# Side-chain replacements in a minibinder for a deazaflavin-dependent oxidoreductase

The target was a nitroreductase family deazaflavin-dependent oxidoreductase from Actinocatenispora.

Target sequence: MLTDLAHGDLATAPYVFLTTHGRGEGRSQTVELWFAAYHDTVYLLSSSGDRPEWVRNIARDPDAELRIGRYTRSGKGRIIDDPDEANRARRLVACKYAPHAPSGWGSECLAVAVDLS

Starting binder sequence: MKPKYAEVRYQVLRVGKSPYAALWVKKSPDPDDYSYTFRSVKLDSDEENAKEEAKEVARKYIRENNLEVVLREMSDQ

Co-folded model of the target and the binder:
Amino acid sequence: MLTDLAHGDLATAPYVFLTTHGRGEGRSQTVELWFAAYHDTVYLLSSSGDRPEWVRNIARDPDAELRIGRYTRSGKGRIIDDPDEANRARRLVACKYAPHAPSGWGSECLAVAVDLS
Amino acid sequence: MKPKYAEVRYQVLRVGKSPYAALWVKKSPDPDDYSYTFRSVKLDSDEENAKEEAKEVARKYIRENNLEVVLREMSDQ
């Protein structure tokens, strides 16, 4: 079903458009983010902890939508609690963008996952 | 002299407490062309001013390269 996300043109796209939901009707936010795909999961990082609104929104309401190119999928977001999974997320995103990111970026980031539906 | 087309995206990335402006420059109007030129610049600002400083880095790049652009803000990462 989603096993090809990590291996196609979608995996090499430079951004995902993540839509998260704030409190109250009409409070959705769409942001462009660096990402890495892993099976049916999209990993995201924040070097500013939970200060960005998209992180706070996911922590409050896990429902999220992702757009990569012309494909849109629903998912459930979560702050990654498991240390091994968090390190995998950091490595996958940092490796994907290593030619472009400042040296050392990613290793201390808050890791977020969106599990695609 | 004609300005060159580009999409310029900017965001703040942090390594520890050190903020950087990260710029992505796409010169192709083809939506299926994902080729980007990338640039990062270390910032001097504190957290509250880093995003505005990153935007100014992007504006300076645009001026220095005579670009006619779509300028887009990305979320901090």
């Amino acid at each position: 079903m989603l096993t090809d996300l990590a291996h196609g043109d979608l995996a090499t796209a430079p951004y995902v458009f993540l839509t998260t939901h704030g409190r109250g009707e009409g409070r959705s936010q769409t942001v462009e983010l660096w990402f890495a795909a892993y099976h049916d999961t999209v990993y995201l990082l924040s070097s500013s902890g939970d200060r960005p609104e998209w992180v706070r929104n996911i922590a409050r309401d896990p429902d999220a939508e992702l757009r990569i190119g012309r494909y849109t999928r629903s998912g459930k977001g979560r702050i990654i609690d498991d240390p091994d999974e968090a390190n995998r997320a950091r490595r996958l995103v940092a490796c994907k963008y290593a030619p472009h990111a400042p040296s050392g970026w990613g290793s201390e980031c808050l890791a977020v996952a969106v599990d695609l539906s | 002299m004609k300005p060159k087309y580009a999409e310029v995206r900017y965001q703040v990335l942090r390594v520890g407490k050190s903020p950087y402006a990260a710029l992505w420059v796409k010169k192709s109007p083809d939506p299926d062309d994902y080729s980007y030129t990338f640039r990062s610049v270390k910032l001097d600002s504190d957290e509250e001013n880093a995003k505005e400083e990153a935007k100014e880095v992007a504006r300076k790049y645009i001026r220095e390269n005579n670009l006619e652009v779509v300028l887009r803000e990305m979320s901090d990462q």

Every structure and binding outcome described here was computed rather than measured.

1. L13I + R72E was predicted to give the target a looser partner than the starting design. Binder Leu13, in the first strand, had rested against target Trp34, Pro102 and Trp105, while Arg72, in the fourth, grazed target Glu32. The variant had no reliable pose. Isoleucine's branching near the backbone or a new negative charge near Glu32 could have been responsible.

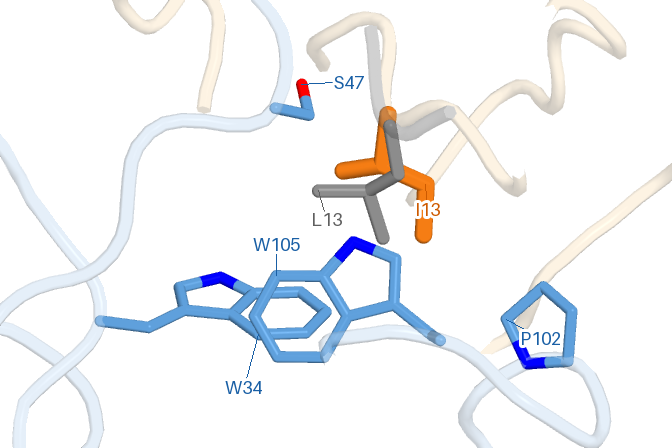
Binder replacement L13I beside target Trp34, Pro102 and Trp105, with the old side chain gray, the new one orange and target residues blue. Throughout, dashed lines are the polar contacts of just the one model drawn; the text counts only contacts that most of the models share.

2. Y36H was judged about neutral for predicted binding, and the starting design remained the current lead. Like tyrosine, histidine in this binder loop lay against target Pro14 and Tyr15 and hydrogen-bonded to the latter. A smaller polar ring apparently served as well, although contacts elsewhere shifted.

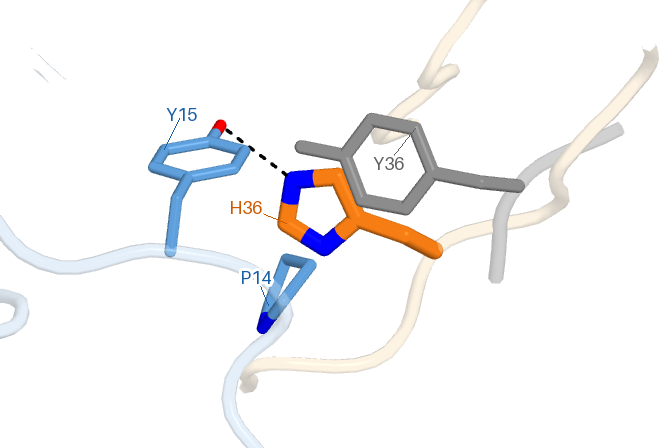
Y36H beside target Pro14 and Tyr15.

3. The affinity of V15L + S75K was estimated to be below that of the current lead. Binder Val15 had met target Gly104 and Trp105. Ser75, in the binder's tail, had touched target Val31 and Leu33 and formed hydrogen bonds with Glu32 and Trp54. Both replacements added bulk, so crowding was plausible, but no dependable pose emerged to show it.

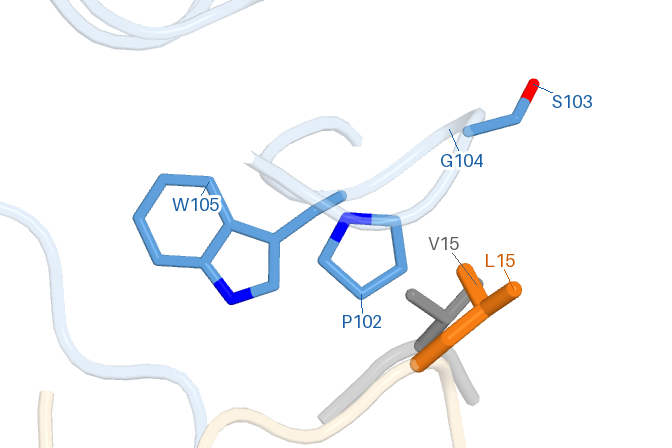
V15L beside target Pro102, Gly104 and Trp105.

4. L13V + E73K was predicted to bind less favorably than the current lead, with no trustworthy placement. Valine may have been too short to reach the three target rings that binder Leu13 touched. The charge reversal at binder position 73, which had only brushed target Glu32, could also have contributed.

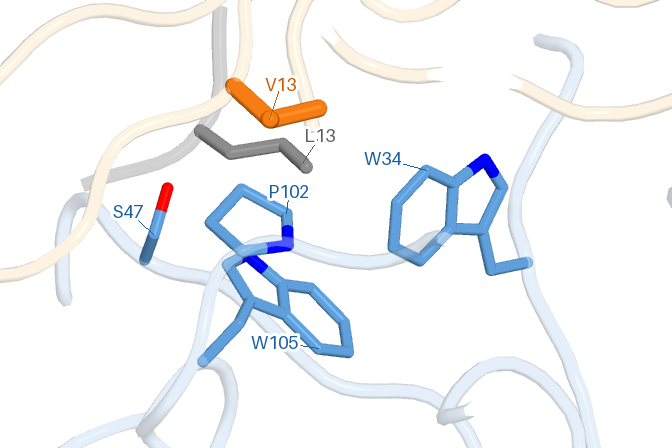
L13V beside target Trp34, Pro102 and Trp105.

5. With F38Y + S40N engineered into its third strand, the binder was predicted to be a tighter partner, and it became the current lead. Binder Ser40 had scarcely reached target Pro102, whereas asparagine lay against it and hydrogen-bonded to the backbone of His100. Binder Tyr38 kept phenylalanine's contact with target His100 but not, in this model, with Trp34. The new backbone bond was a plausible source of the gain, though the replacements were not separated.

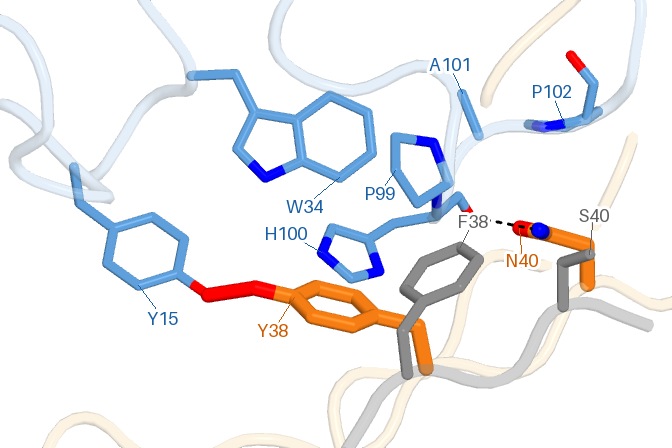
F38Y + S40N beside target Trp34, His100 and Pro102.

6. N40M + D76H was a heavy loser in predicted binding, and its pose was uncertain. Methionine lacked the amide with which binder Asn40 had engaged the backbone of target His100. Binder Asp76 had bonded to target Trp54 through its main chain, which histidine could in principle still do, so its share of the loss was unclear.

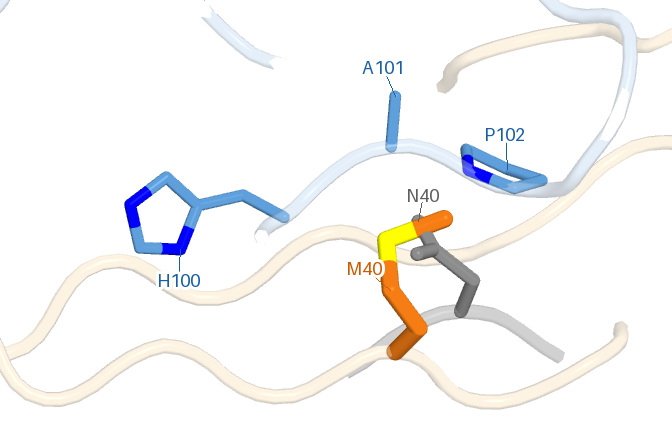
N40M beside target His100, Ala101 and Pro102.

7. The estimated affinity of Y20I + M74E fell far below that of the current lead, and no credible pose was found. Binder Tyr20, in the second strand, had covered target Pro102, and Met74 had lain against target Glu32. Losing an aromatic partner for proline and placing two carboxylates together were both possible causes.

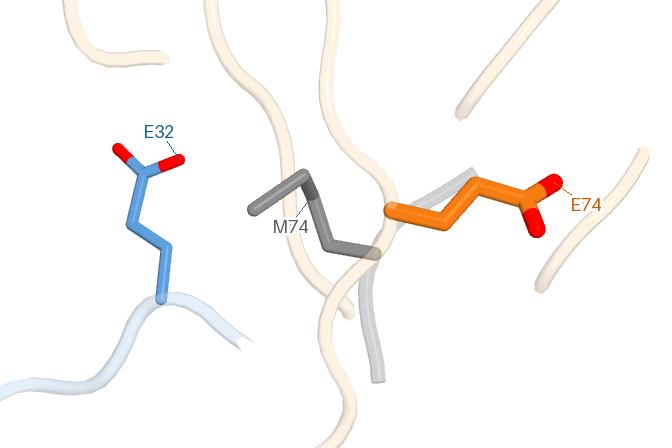
M74E beside target Glu32.

8. L13Y + S75G was computed to bind far less favorably than the current lead and could not be placed reliably. Tyrosine may have overfilled the space that binder Leu13 occupied among the target's rings. Glycine removed the side chain next to target Val31 and may have made the binder's tail too flexible.

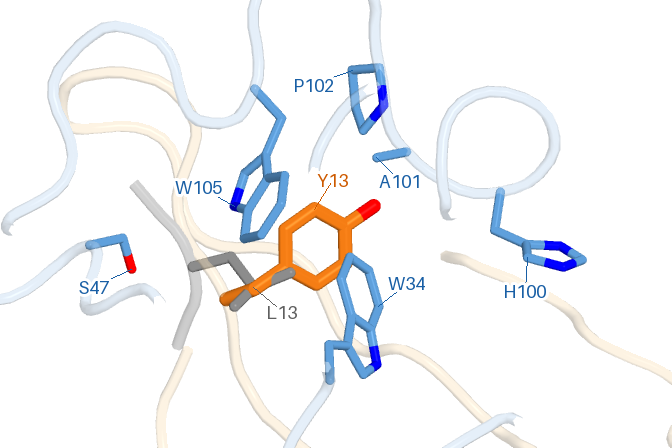
L13Y beside target Trp34, Pro102 and Trp105.

9. Y34F + Q77V was expected to make a much looser partner, and its position on the target was unresolved. Binder Tyr34, a loop residue touching target Pro14, lost only a hydroxyl. The terminal Gln77 had contacted target Leu33 and Trp34 and hydrogen-bonded to the backbones of Trp34 and Leu45, with its own main chain bonded to Ser47. Short, nonpolar valine seemed the more disruptive replacement, but was not tested alone.

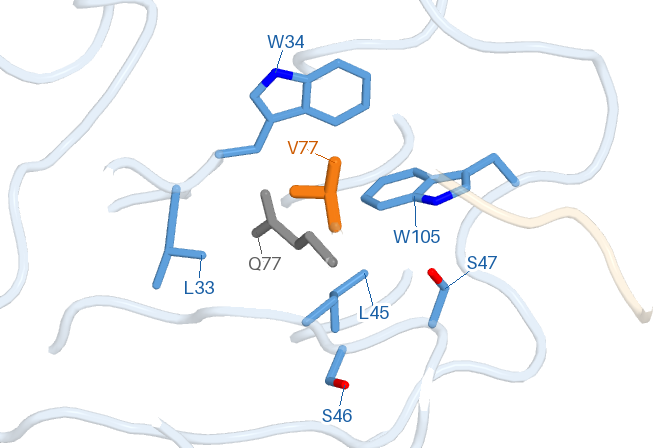
Q77V beside target Leu33, Trp34, Leu45 and Ser47.

10. N40D counted as a loss for predicted binding. Aspartate still touched target Pro102, but the hydrogen bond to the backbone of His100 disappeared. Aspartate resembles asparagine in shape yet lacks its donor group, which suggested that binder position 40 needed to donate a hydrogen bond to a target carbonyl.

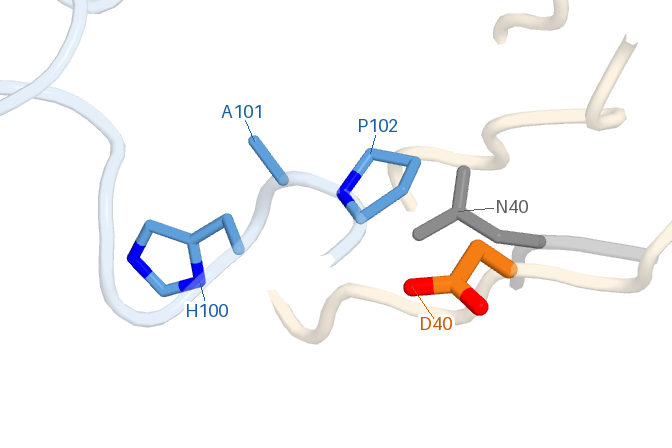
N40D beside target His100 and Pro102.

11. The affinity of R9M + W24F was computed to be lower than that of the current lead. Binder position 9, in the first strand, exchanged a salt bridge with target Glu32 for contact with Tyr15. Phe24, in the second, retained tryptophan's contacts with target Tyr15 and Trp34 and added Pro14. Binder Arg72 now paired with Glu32, but apparently did not make up for the lost bridge or the smaller ring.

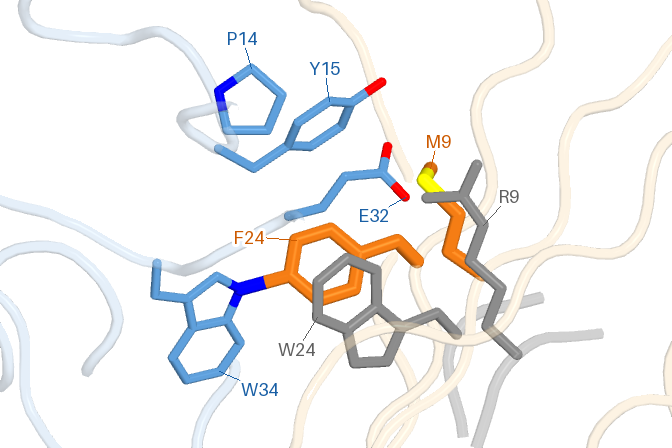
R9M + W24F beside target Pro14, Tyr15, Glu32 and Trp34.

12. In the modelled complex, E47D + S75A was predicted to bind more favorably, and it became the current lead. Binder Glu47, in the first helix, had formed a salt bridge with target Arg51, while the shorter aspartate made no persistent contact. Binder Ala75 touched target Val31, as serine had. A methyl group may have suited that nonpolar neighbor, but the contacts did not explain the gain.

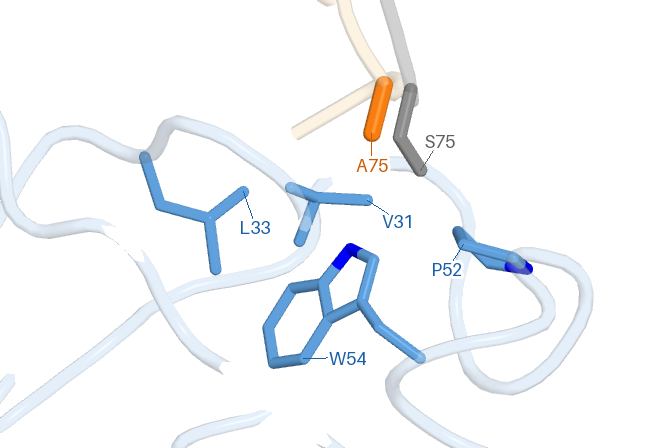
S75A beside target Val31, Leu33 and Trp54.

13. R9N + Y20V was predicted to leave the target with a much looser partner. Short, neutral Asn9 in the binder lost the salt bridge to target Glu32 and found no lasting substitute. Binder Val20 still touched target Pro102, though with less surface to offer than tyrosine. Either change could have been costly.

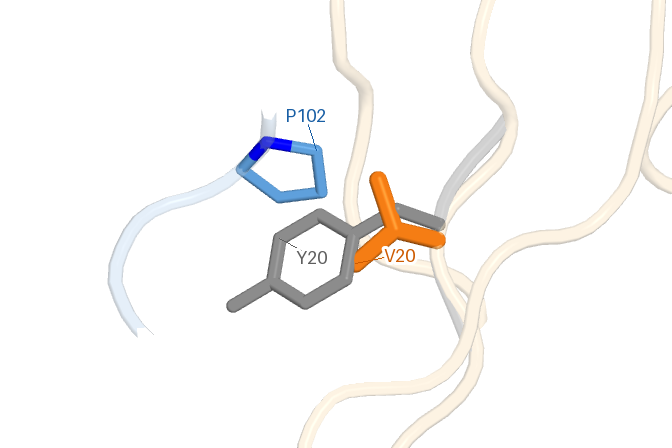
Y20V beside target Pro102.

14. Q77F came out roughly even in predicted binding and was not carried forward. Phenylalanine gave up the hydrogen bonds to the backbones of target Trp34 and Leu45, kept the main-chain bonds to Ser47, and extended its packing from Leu33 and Trp34 to Trp54 and Trp105. Aromatic contact seemed to compensate for the lost polar bonds.

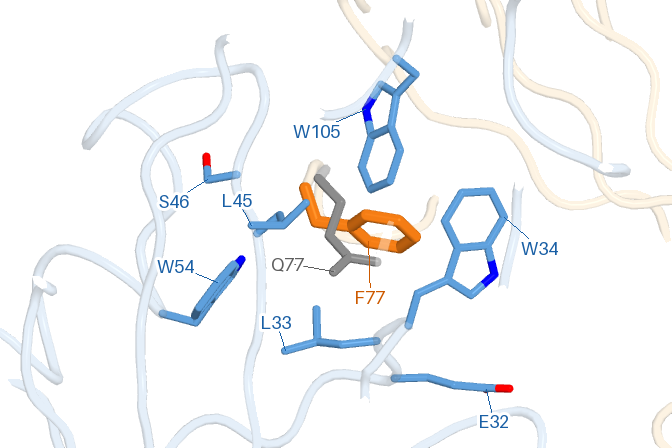
Q77F beside target Leu33, Trp34, Trp54 and Trp105.

15. The affinity of L13N + Y20I was estimated to be far lower than that of the current lead. Binder Asn13 only skimmed target Ser47 and Trp105, losing leucine's packing against Trp34, Pro102 and Trp105. Binder Ile20 still met target Pro102. A polar amide probably suited this hydrophobic patch poorly, although the missing tyrosine ring may also have mattered.

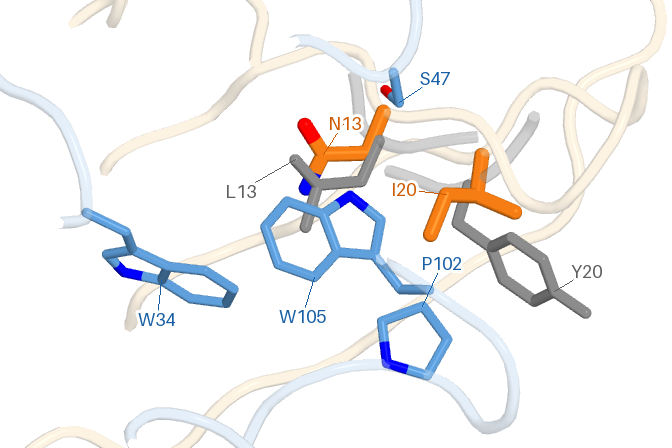
L13N + Y20I beside target Trp34, Pro102 and Trp105.

16. Y38F + N40S, which reversed design 5, was predicted to bind less favorably than the current lead. Binder Tyr38 had by then acquired a hydrogen bond to target Tyr15 and touched both Trp34 and His100; phenylalanine kept only His100. Binder Ser40 lost its hold on target His100 and Pro102. The result supported the value of the pair without dividing the credit.

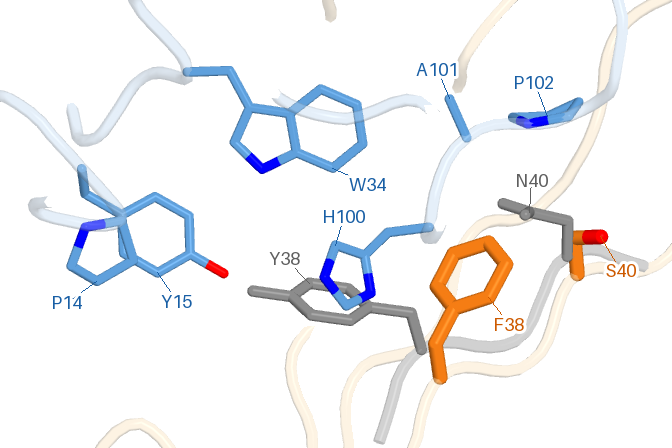
Y38F + N40S beside target Tyr15, Trp34, His100 and Pro102.

17. R9E + Q77D was expected to yield a far looser partner, and no convincing pose was obtained. Glutamate at binder position 9 would face target Glu32 with a like charge. Aspartate at position 77 offered neither glutamine's donor group nor phenylalanine's broad nonpolar face. Both were plausible liabilities.

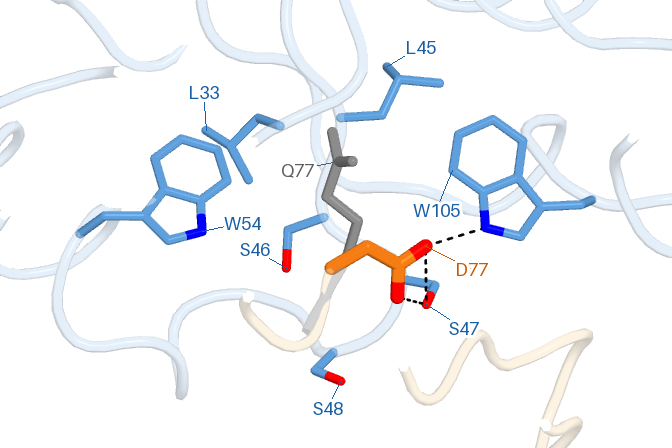
Q77D beside target Leu33, Leu45, Ser47 and Trp105.

18. A22N was a winner in predicted binding and became the current lead. Binder Ala22, in the second strand, had made no sustained contact, whereas asparagine reached target Trp34. No hydrogen bond to the target appeared, so the benefit probably came from filling space beside the indole ring.

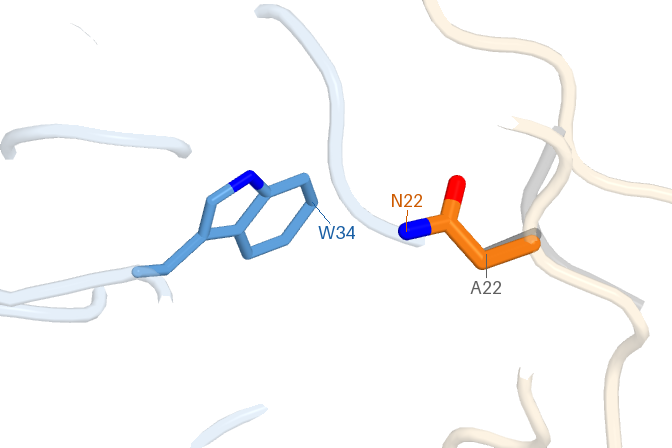
A22N beside target Trp34.

Design 18 was the best overall, carrying A22N + F38Y + S40N + E47D + S75A. It had a confidently modelled interface and was predicted to bind far better than the starting design. In this complex, binder Asp47 did form a salt bridge with target Arg51, and Tyr38 hydrogen-bonded to target Trp34.

Final binder sequence: MKPKYAEVRYQVLRVGKSPYANLWVKKSPDPDDYSYTYRNVKLDSDDENAKEEAKEVARKYIRENNLEVVLREMADQ

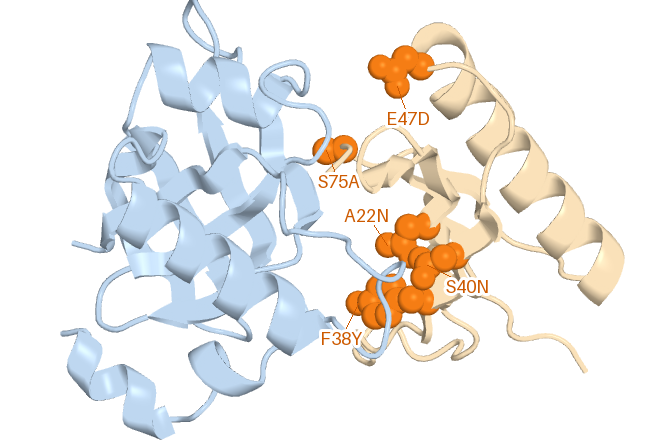
The final complex, with the target pale blue, the binder pale orange and side chains that differ from the start shown as orange spheres.

The predictions favored a binder that covered target Trp34, Pro102 and Trp105 with Leu13, flanked by Val15, Tyr20, Asn22 and Trp24. At target His100 they favored binder Tyr38 together with a hydrogen-bond donor, asparagine, at position 40. Target Glu32 was best met by a positive charge at binder position 9. In the binder's tail, small alanine suited position 75, and position 77 accepted either glutamine's hydrogen bonds or phenylalanine's packing. Binder position 36 tolerated tyrosine or histidine.

The clearest change to avoid was aspartate at binder position 40. The predictions also disfavored designs that replaced binder Leu13, Arg9 or Tyr20, put acidic residues near target Glu32, or placed valine or aspartate at binder position 77. Those cautions all came from paired replacements, so the individual costs remained uncertain.